The target is the putative tail fiber protein gp53-like C-terminal domain-containing protein from Bacteroides.

Target sequence: MIQWGKKAGGSSYQGTITLPLSFYDDYYSLACSAIKGNTIDLSSWVVNYLKKTKSSFNYICTYAAEGNGQSSSEFHWIAIGRWK

Starting minibinder sequence: SLRNRRRARLLIRIVRRKLKESGFSKKKREIVMEYFENALRVVEERNKLIKSEKDVRFVAKGKFTFYPKKDVFVLQ

Here is the predicted structure of the unmutated complex.
Amino acid sequence: MIQWGKKAGGSSYQGTITLPLSFYDDYYSLACSAIKGNTIDLSSWVVNYLKKTKSSFNYICTYAAEGNGQSSSEFHWIAIGRWK
Amino acid sequence: SLRNRRRARLLIRIVRRKLKESGFSKKKREIVMEYFENALRVVEERNKLIKSEKDVRFVAKGKFTFYPKKDVFVLQ
Repeated sequence: MIQWGKKAGGSSYQGTITLPLSFYDDYYSLACSAIKGNTIDLSSWVVNYLKKTKSSFNYICTYAAEGNGQSSSEFHWIAIGRWK
Repeated sequence: SLRNRRRARLLIRIVRRKLKESGFSKKKREIVMEYFENALRVVEERNKLIKSEKDVRFVAKGKFTFYPKKDVFVLQ
């Protein structure tokens, strides 16, 4: 099963994405990527996950320079794993 | 790394083919592929997303579903 989407910008650089369908377990692969053209310096942004469950993951956006905590951290994500 | 990049490119081609068969509009297919390719760019950098060729082959047989409230595409 592959699930993928875009996290809209918000007031926080940390949060939880709840999946519409659960994977079999938390062993699924997950990648997050900052999207083009959303910030003054998109190359300074790195989106990671902190923790994942079969039905959700926690994300954090980190900055290479002293950031102002950009609350509009829009990013793309993809998850691949077992369904059953 | 190089093996994962090859798998990622193959996966992109398979998903694009499946989308042409899905009945989605051209605009929707382009959006879906933009999201998919942007997320997979991290695979080439982090080398962690696709673990086996079986995962790629399984995707080729899947069906698309869109979840509009969450803005999530699913292939299962």

Every structure here, like every gain, loss or neutral effect, is a computational estimate rather than a measurement.

## Variant 1: F73H

The starting design is the first template, the best design so far against which a variant is judged. Its Phe73, in the second strand, pairs with target Trp4 through backbone hydrogen bonding and also packs against it. What happens with histidine here?

Result: F73H is predicted to be harmful, and the template stays. The variant cannot be placed reliably on the target. A smaller, more polar ring is probably a poorer partner for tryptophan.

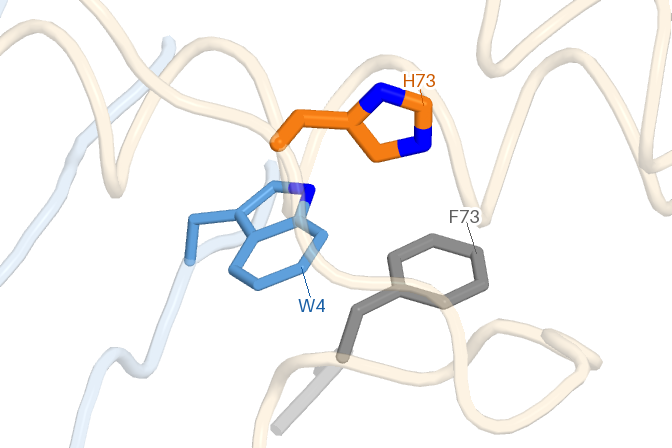
F73H overlaid on the template's pose beside target Trp4, with the old side chain gray, the new one orange and the target blue. Dashes in these pictures mark polar contacts in a single prediction; only those that persist from model to model count as bonds in the text.

## Variant 2: N38F

Asn38, in the binder's second helix, rests against target His76. How does a large aromatic ring fare in place of this small amide?

Result: The calculation disfavors N38F, so Asn38 remains. No trustworthy model of the complex emerges, but phenylalanine may be too bulky here, and its side chain cannot hydrogen-bond with polar neighbors.

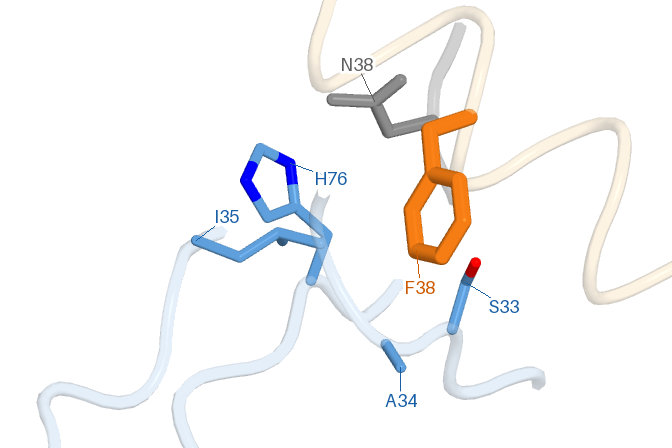
N38F overlaid on the template's pose, with target Ser33, Ala34, Ile35 and His76.

## Variant 3: Y67R

Tyr67, in the binder's first strand, lies against target Pro20 and Leu21 in a loop. What does arginine do in its place?

Result: Y67R is strongly disfavored and is dropped. Its position on the target is uncertain. Proline and leucine offer a nonpolar surface, which likely suits a flat ring better than a flexible, charged chain.

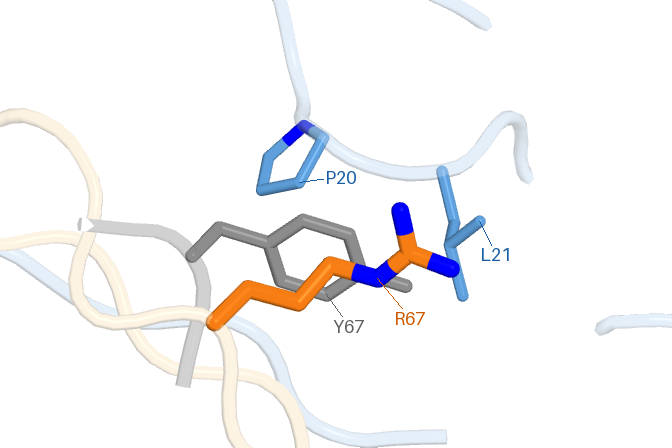
Y67R with target Pro20 and Leu21.

## Variant 4: F73T

Threonine is common in strands, and binder Phe73 sits in one, alongside target Trp4. How does the exchange turn out?

Result: F73T is predicted to be very harmful, and Phe73 stays. There is no dependable pose to inspect. Threonine can in principle make the same backbone bonds, so this outcome, together with that of histidine, suggests that the large nonpolar ring matters.

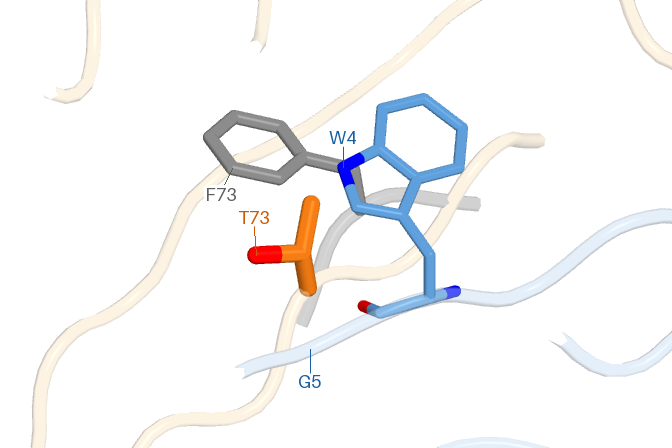
F73T with target Trp4 and Gly5.

## Variant 5: Q76V

Gln76 ends the binder's second strand and touches target Met1 and Trp83. What is the effect of a shorter, nonpolar valine?

Result: Q76V is predicted to be harmless but brings no gain, so the template is unchanged. Val76 touches the same target residues. At the tip of the chain, the choice between these side chains seems to matter little.

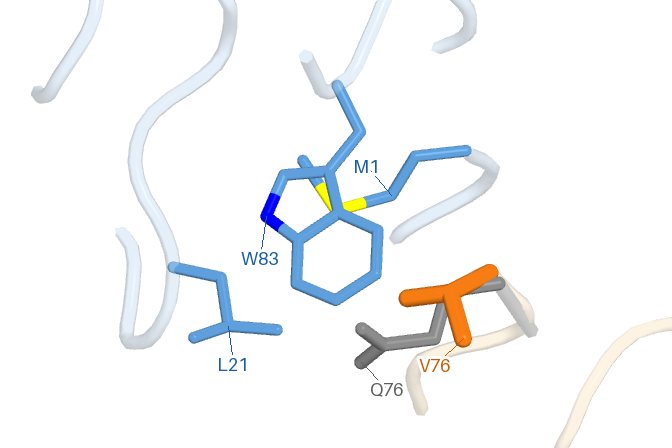
Q76V with target Met1, Leu21 and Trp83.

## Variant 6: F36V

Phe36 reaches from the binder's second helix to target Trp4 and Ile78. How does valine, also hydrophobic but smaller, compare?

Result: F36V is disfavored by the calculation and is set aside. Its contacts cannot be read with confidence. Valine is probably too short to fill the space the ring occupies between these nonpolar residues.

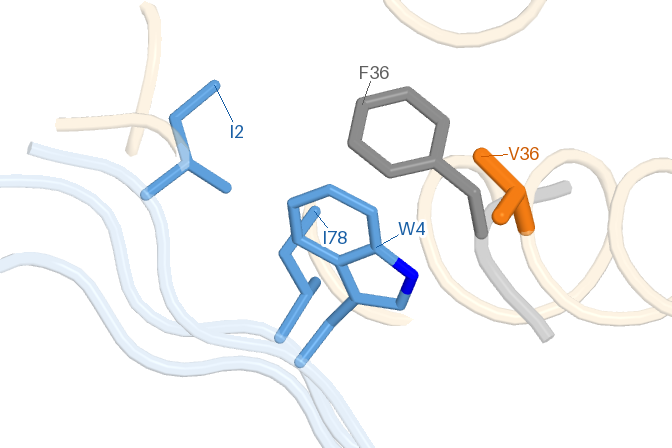
F36V overlaid on the template's pose, with target Ile2, Trp4 and Ile78.

## Variant 7: D71L

Asp71, in the binder's second strand, only grazes target Trp4, Gly5 and Lys6. What follows when it becomes leucine?

Result: The calculation strongly disfavors D71L, and Asp71 is retained. The variant has no reliable pose, and aspartate's sparse contacts do not explain so large a loss. Its negative charge may complement target Lys6, or it may help shape the turn leading into the strand.

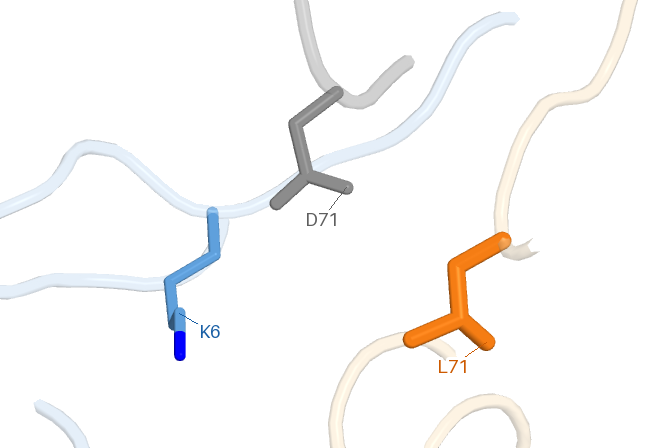
D71L overlaid on the template's pose, with target Lys6.

## Variant 8: V43L

Val43, in the binder's second helix, makes no consistent contact with the target. What difference does leucine, one carbon larger, make?

Result: V43L is predicted to be very helpful and becomes the new template. Leu43 packs against target Ser29, Leu30, Ala31, Ile78 and Ile80. Nearby, binder Ile50 takes over from Leu49 in touching target Ile80. The longer side chain appears to reach a largely nonpolar patch on the target's strands that valine misses. Leucine is also generally more at home in a helix.

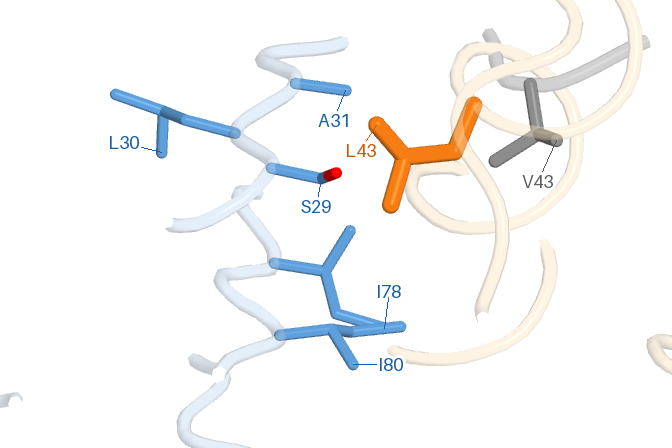
V43L with target Ser29, Leu30, Ala31, Ile78 and Ile80.

## Variant 9: V72T

Val72, in the binder's second strand, sits against target Pro20 and Trp77. Threonine swaps one of its methyl groups for a hydroxyl. Does that matter?

Result: The calculation is indifferent to V72T, and the template keeps valine. Thr72 meets the same target residues, which suggests that a small branched shape is enough here, even with some added polarity.

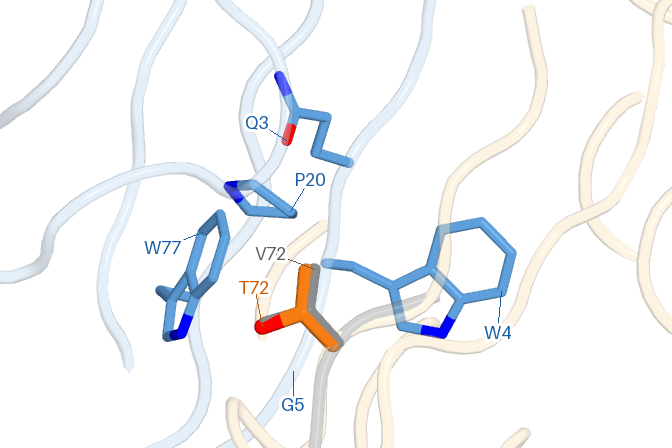
V72T with target Gln3, Trp4, Gly5, Pro20 and Trp77.

## Variant 10: D71Y

Binder Asp71 has only glancing contact with target Trp4, Gly5 and Lys6. How does tyrosine, with both a ring and a hydroxyl, fare there?

Result: D71Y is predicted to be very harmful and is not kept. Once more the pose is uncertain and the contacts offer no explanation. Leucine and tyrosine both add bulk and remove a negative charge, and either change could be responsible.

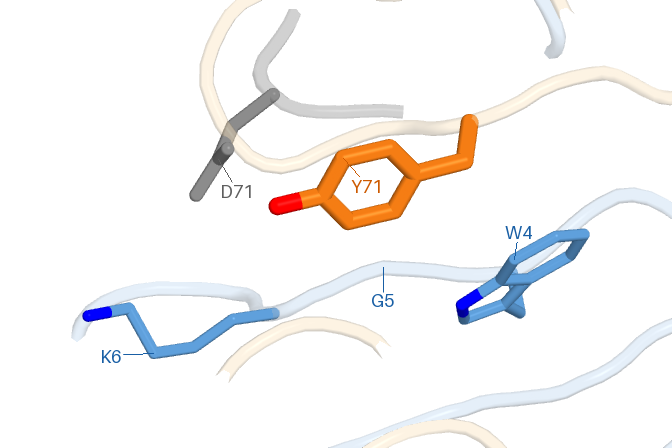
D71Y overlaid on the template's pose, with target Trp4, Gly5 and Lys6.

## Variant 11: R46A

In the current template, Arg46 of the second helix hydrogen-bonds to target Asn48. What happens with helix-friendly alanine instead?

Result: R46A is disfavored, so Arg46 stays. Ala46 has no lasting contact with the target. The likely cost is the hydrogen bond, which a methyl group has neither the reach nor the chemistry to make.

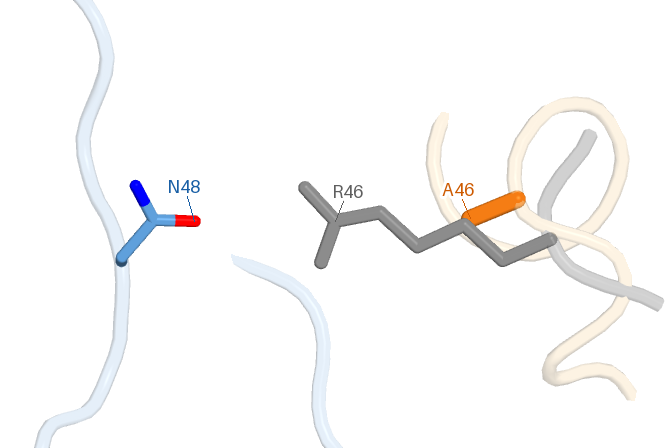
R46A with target Asn48.

## Variant 12: F73P

Binder Phe73 engages target Trp4 through both packing and backbone pairing. What does the more rigid proline do here?

Result: F73P is strongly disfavored by the calculation, leaving the template as it is. No convincing pose is found. Like histidine and threonine, proline gives up the phenyl ring. It also lacks a backbone amide hydrogen and fits strands poorly, so it may disrupt the pairing as well.

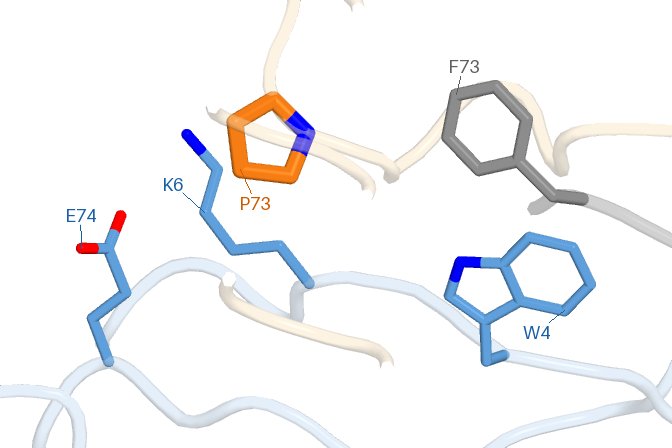
F73P overlaid on the template's pose, with target Trp4, Lys6 and Glu74.

## Variant 13: K48M

Binder Lys48, in the loop after the second helix, makes a backbone hydrogen bond to target Ser29. How does methionine, similarly long but uncharged, compare?

Result: The calculation favors K48M, which joins V43L in the template. Met48 keeps the hydrogen bond and also packs against target Ser29. An uncharged chain may settle more easily at the edge of the patch covered by binder Leu43.

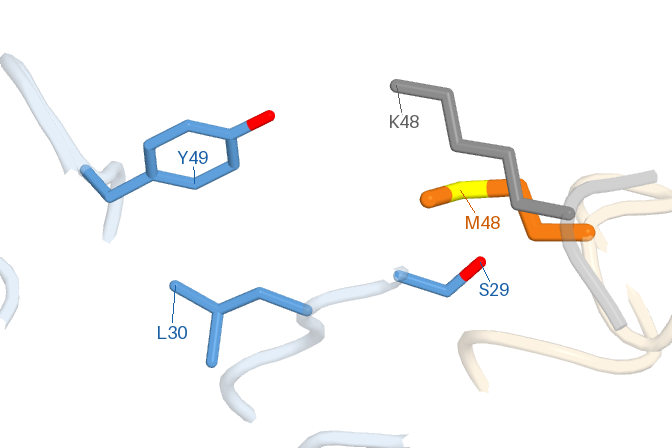
K48M with target Ser29, Leu30 and Tyr49.

## Variant 14: V32G

Val32, in the binder's second helix, leans on target Trp4. What comes of removing its side chain?

Result: V32G is predicted to be neutral and is not carried forward. Gly32 trades the packing for a backbone hydrogen bond to target Trp4. Binder Leu75 gains contact with that tryptophan, while binder Tyr35 gains contact with target Gly5 and loses its hydrogen bond to target Lys6. These shifts may roughly cancel.

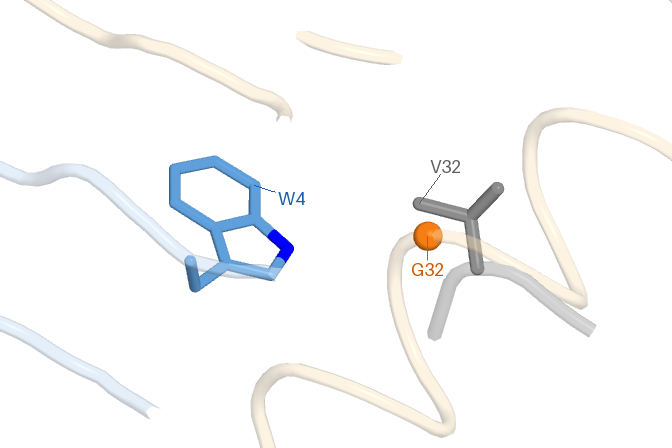
V32G with target Trp4.

## Variant 15: F36S

Binder Phe36 lies against target Trp4 and Ile78. What is the effect of serine, which is small and can form hydrogen bonds?

Result: F36S is predicted to be very harmful, so Phe36 remains. Ser36 touches target Trp4 and hydrogen-bonds to it, but no longer reaches Ile78. Binder Val32 loses contact with target Trp4, as does binder Ala39 with target His76 and Trp77. New contacts from binder Leu11 to target Ile2, and from binder Met48 to target Leu30 and Ala31, apparently do not compensate. As with valine, the likely problem is lost hydrophobic bulk.

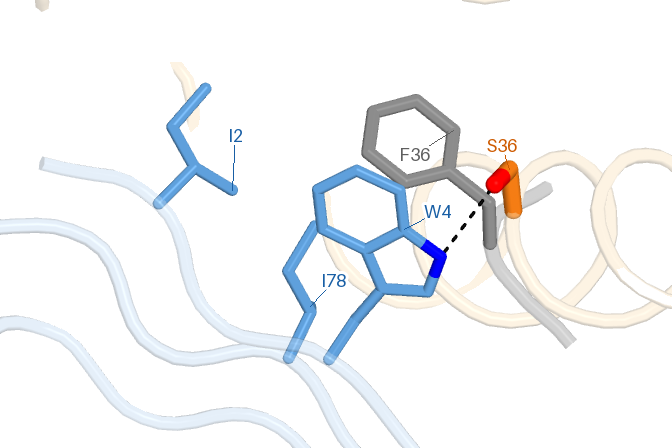
F36S with target Ile2, Trp4 and Ile78.

## Variant 16: F64V

Phe64, in the binder's first strand, is another neighbor of target Trp4. How does valine fare at this position?

Result: F64V is predicted to be helpful and enters the template. Val64 still touches target Trp4. Binder Phe36 gains contact with target Ile2, binder Lys70 meets target Leu19, and the hydrogen bond from binder Arg46 to target Asn48 reappears. Valine suits strands, and its smaller size may let the surrounding interface fit more closely.

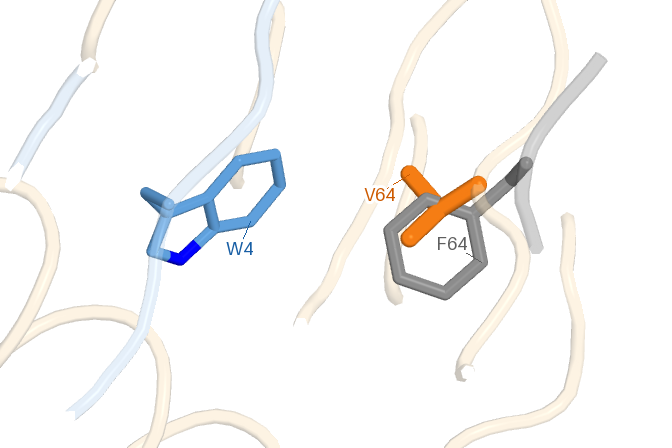
F64V with target Trp4.

## The final design

The best design overall carries V43L+K48M+F64V, and the calculation strongly favors it over the start. Its interface is modelled with confidence, though whether it really binds is unknown.

Final sequence: SLRNRRRARLLIRIVRRKLKESGFSKKKREIVMEYFENALRVLEERNMLIKSEKDVRFVAKGKVTFYPKKDVFVLQ

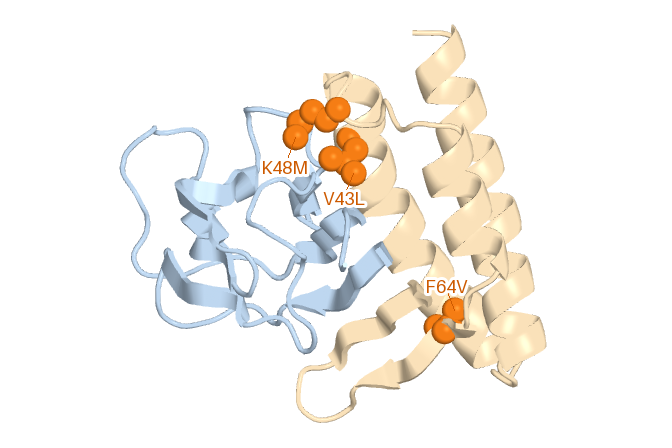
The final complex, with the target pale blue, the binder pale orange and the side chains of V43L+K48M+F64V as orange spheres.

## What this target wants

The predictions favor a binder that pairs a strand with the backbone of target Ile2 and Trp4, here through Leu75 and Phe73, and lays a helix across the target's strands. They prefer large aromatic side chains at three binder positions: Phe73 against target Trp4, Phe36 against Ile2, Trp4 and Ile78, and Tyr67 against Pro20 and Leu21.

At binder position 43 they favor leucine, long enough to reach the patch around target Ala31, Ile78 and Ile80. Methionine is preferred to lysine at binder position 48, and compact valine to phenylalanine at 64. The binder's polar residues count too: Asn38 beside target His76, Arg46 bonded to target Asn48, and Asp71 despite its slight contact.

The calculations advise against smaller or more polar side chains at binder positions 36 and 73, proline at 73, arginine at 67, alanine at 46, and bulky uncharged residues at 38 and 71. Binder positions 32, 72 and 76 look more forgiving, although each is tested with only one substitute.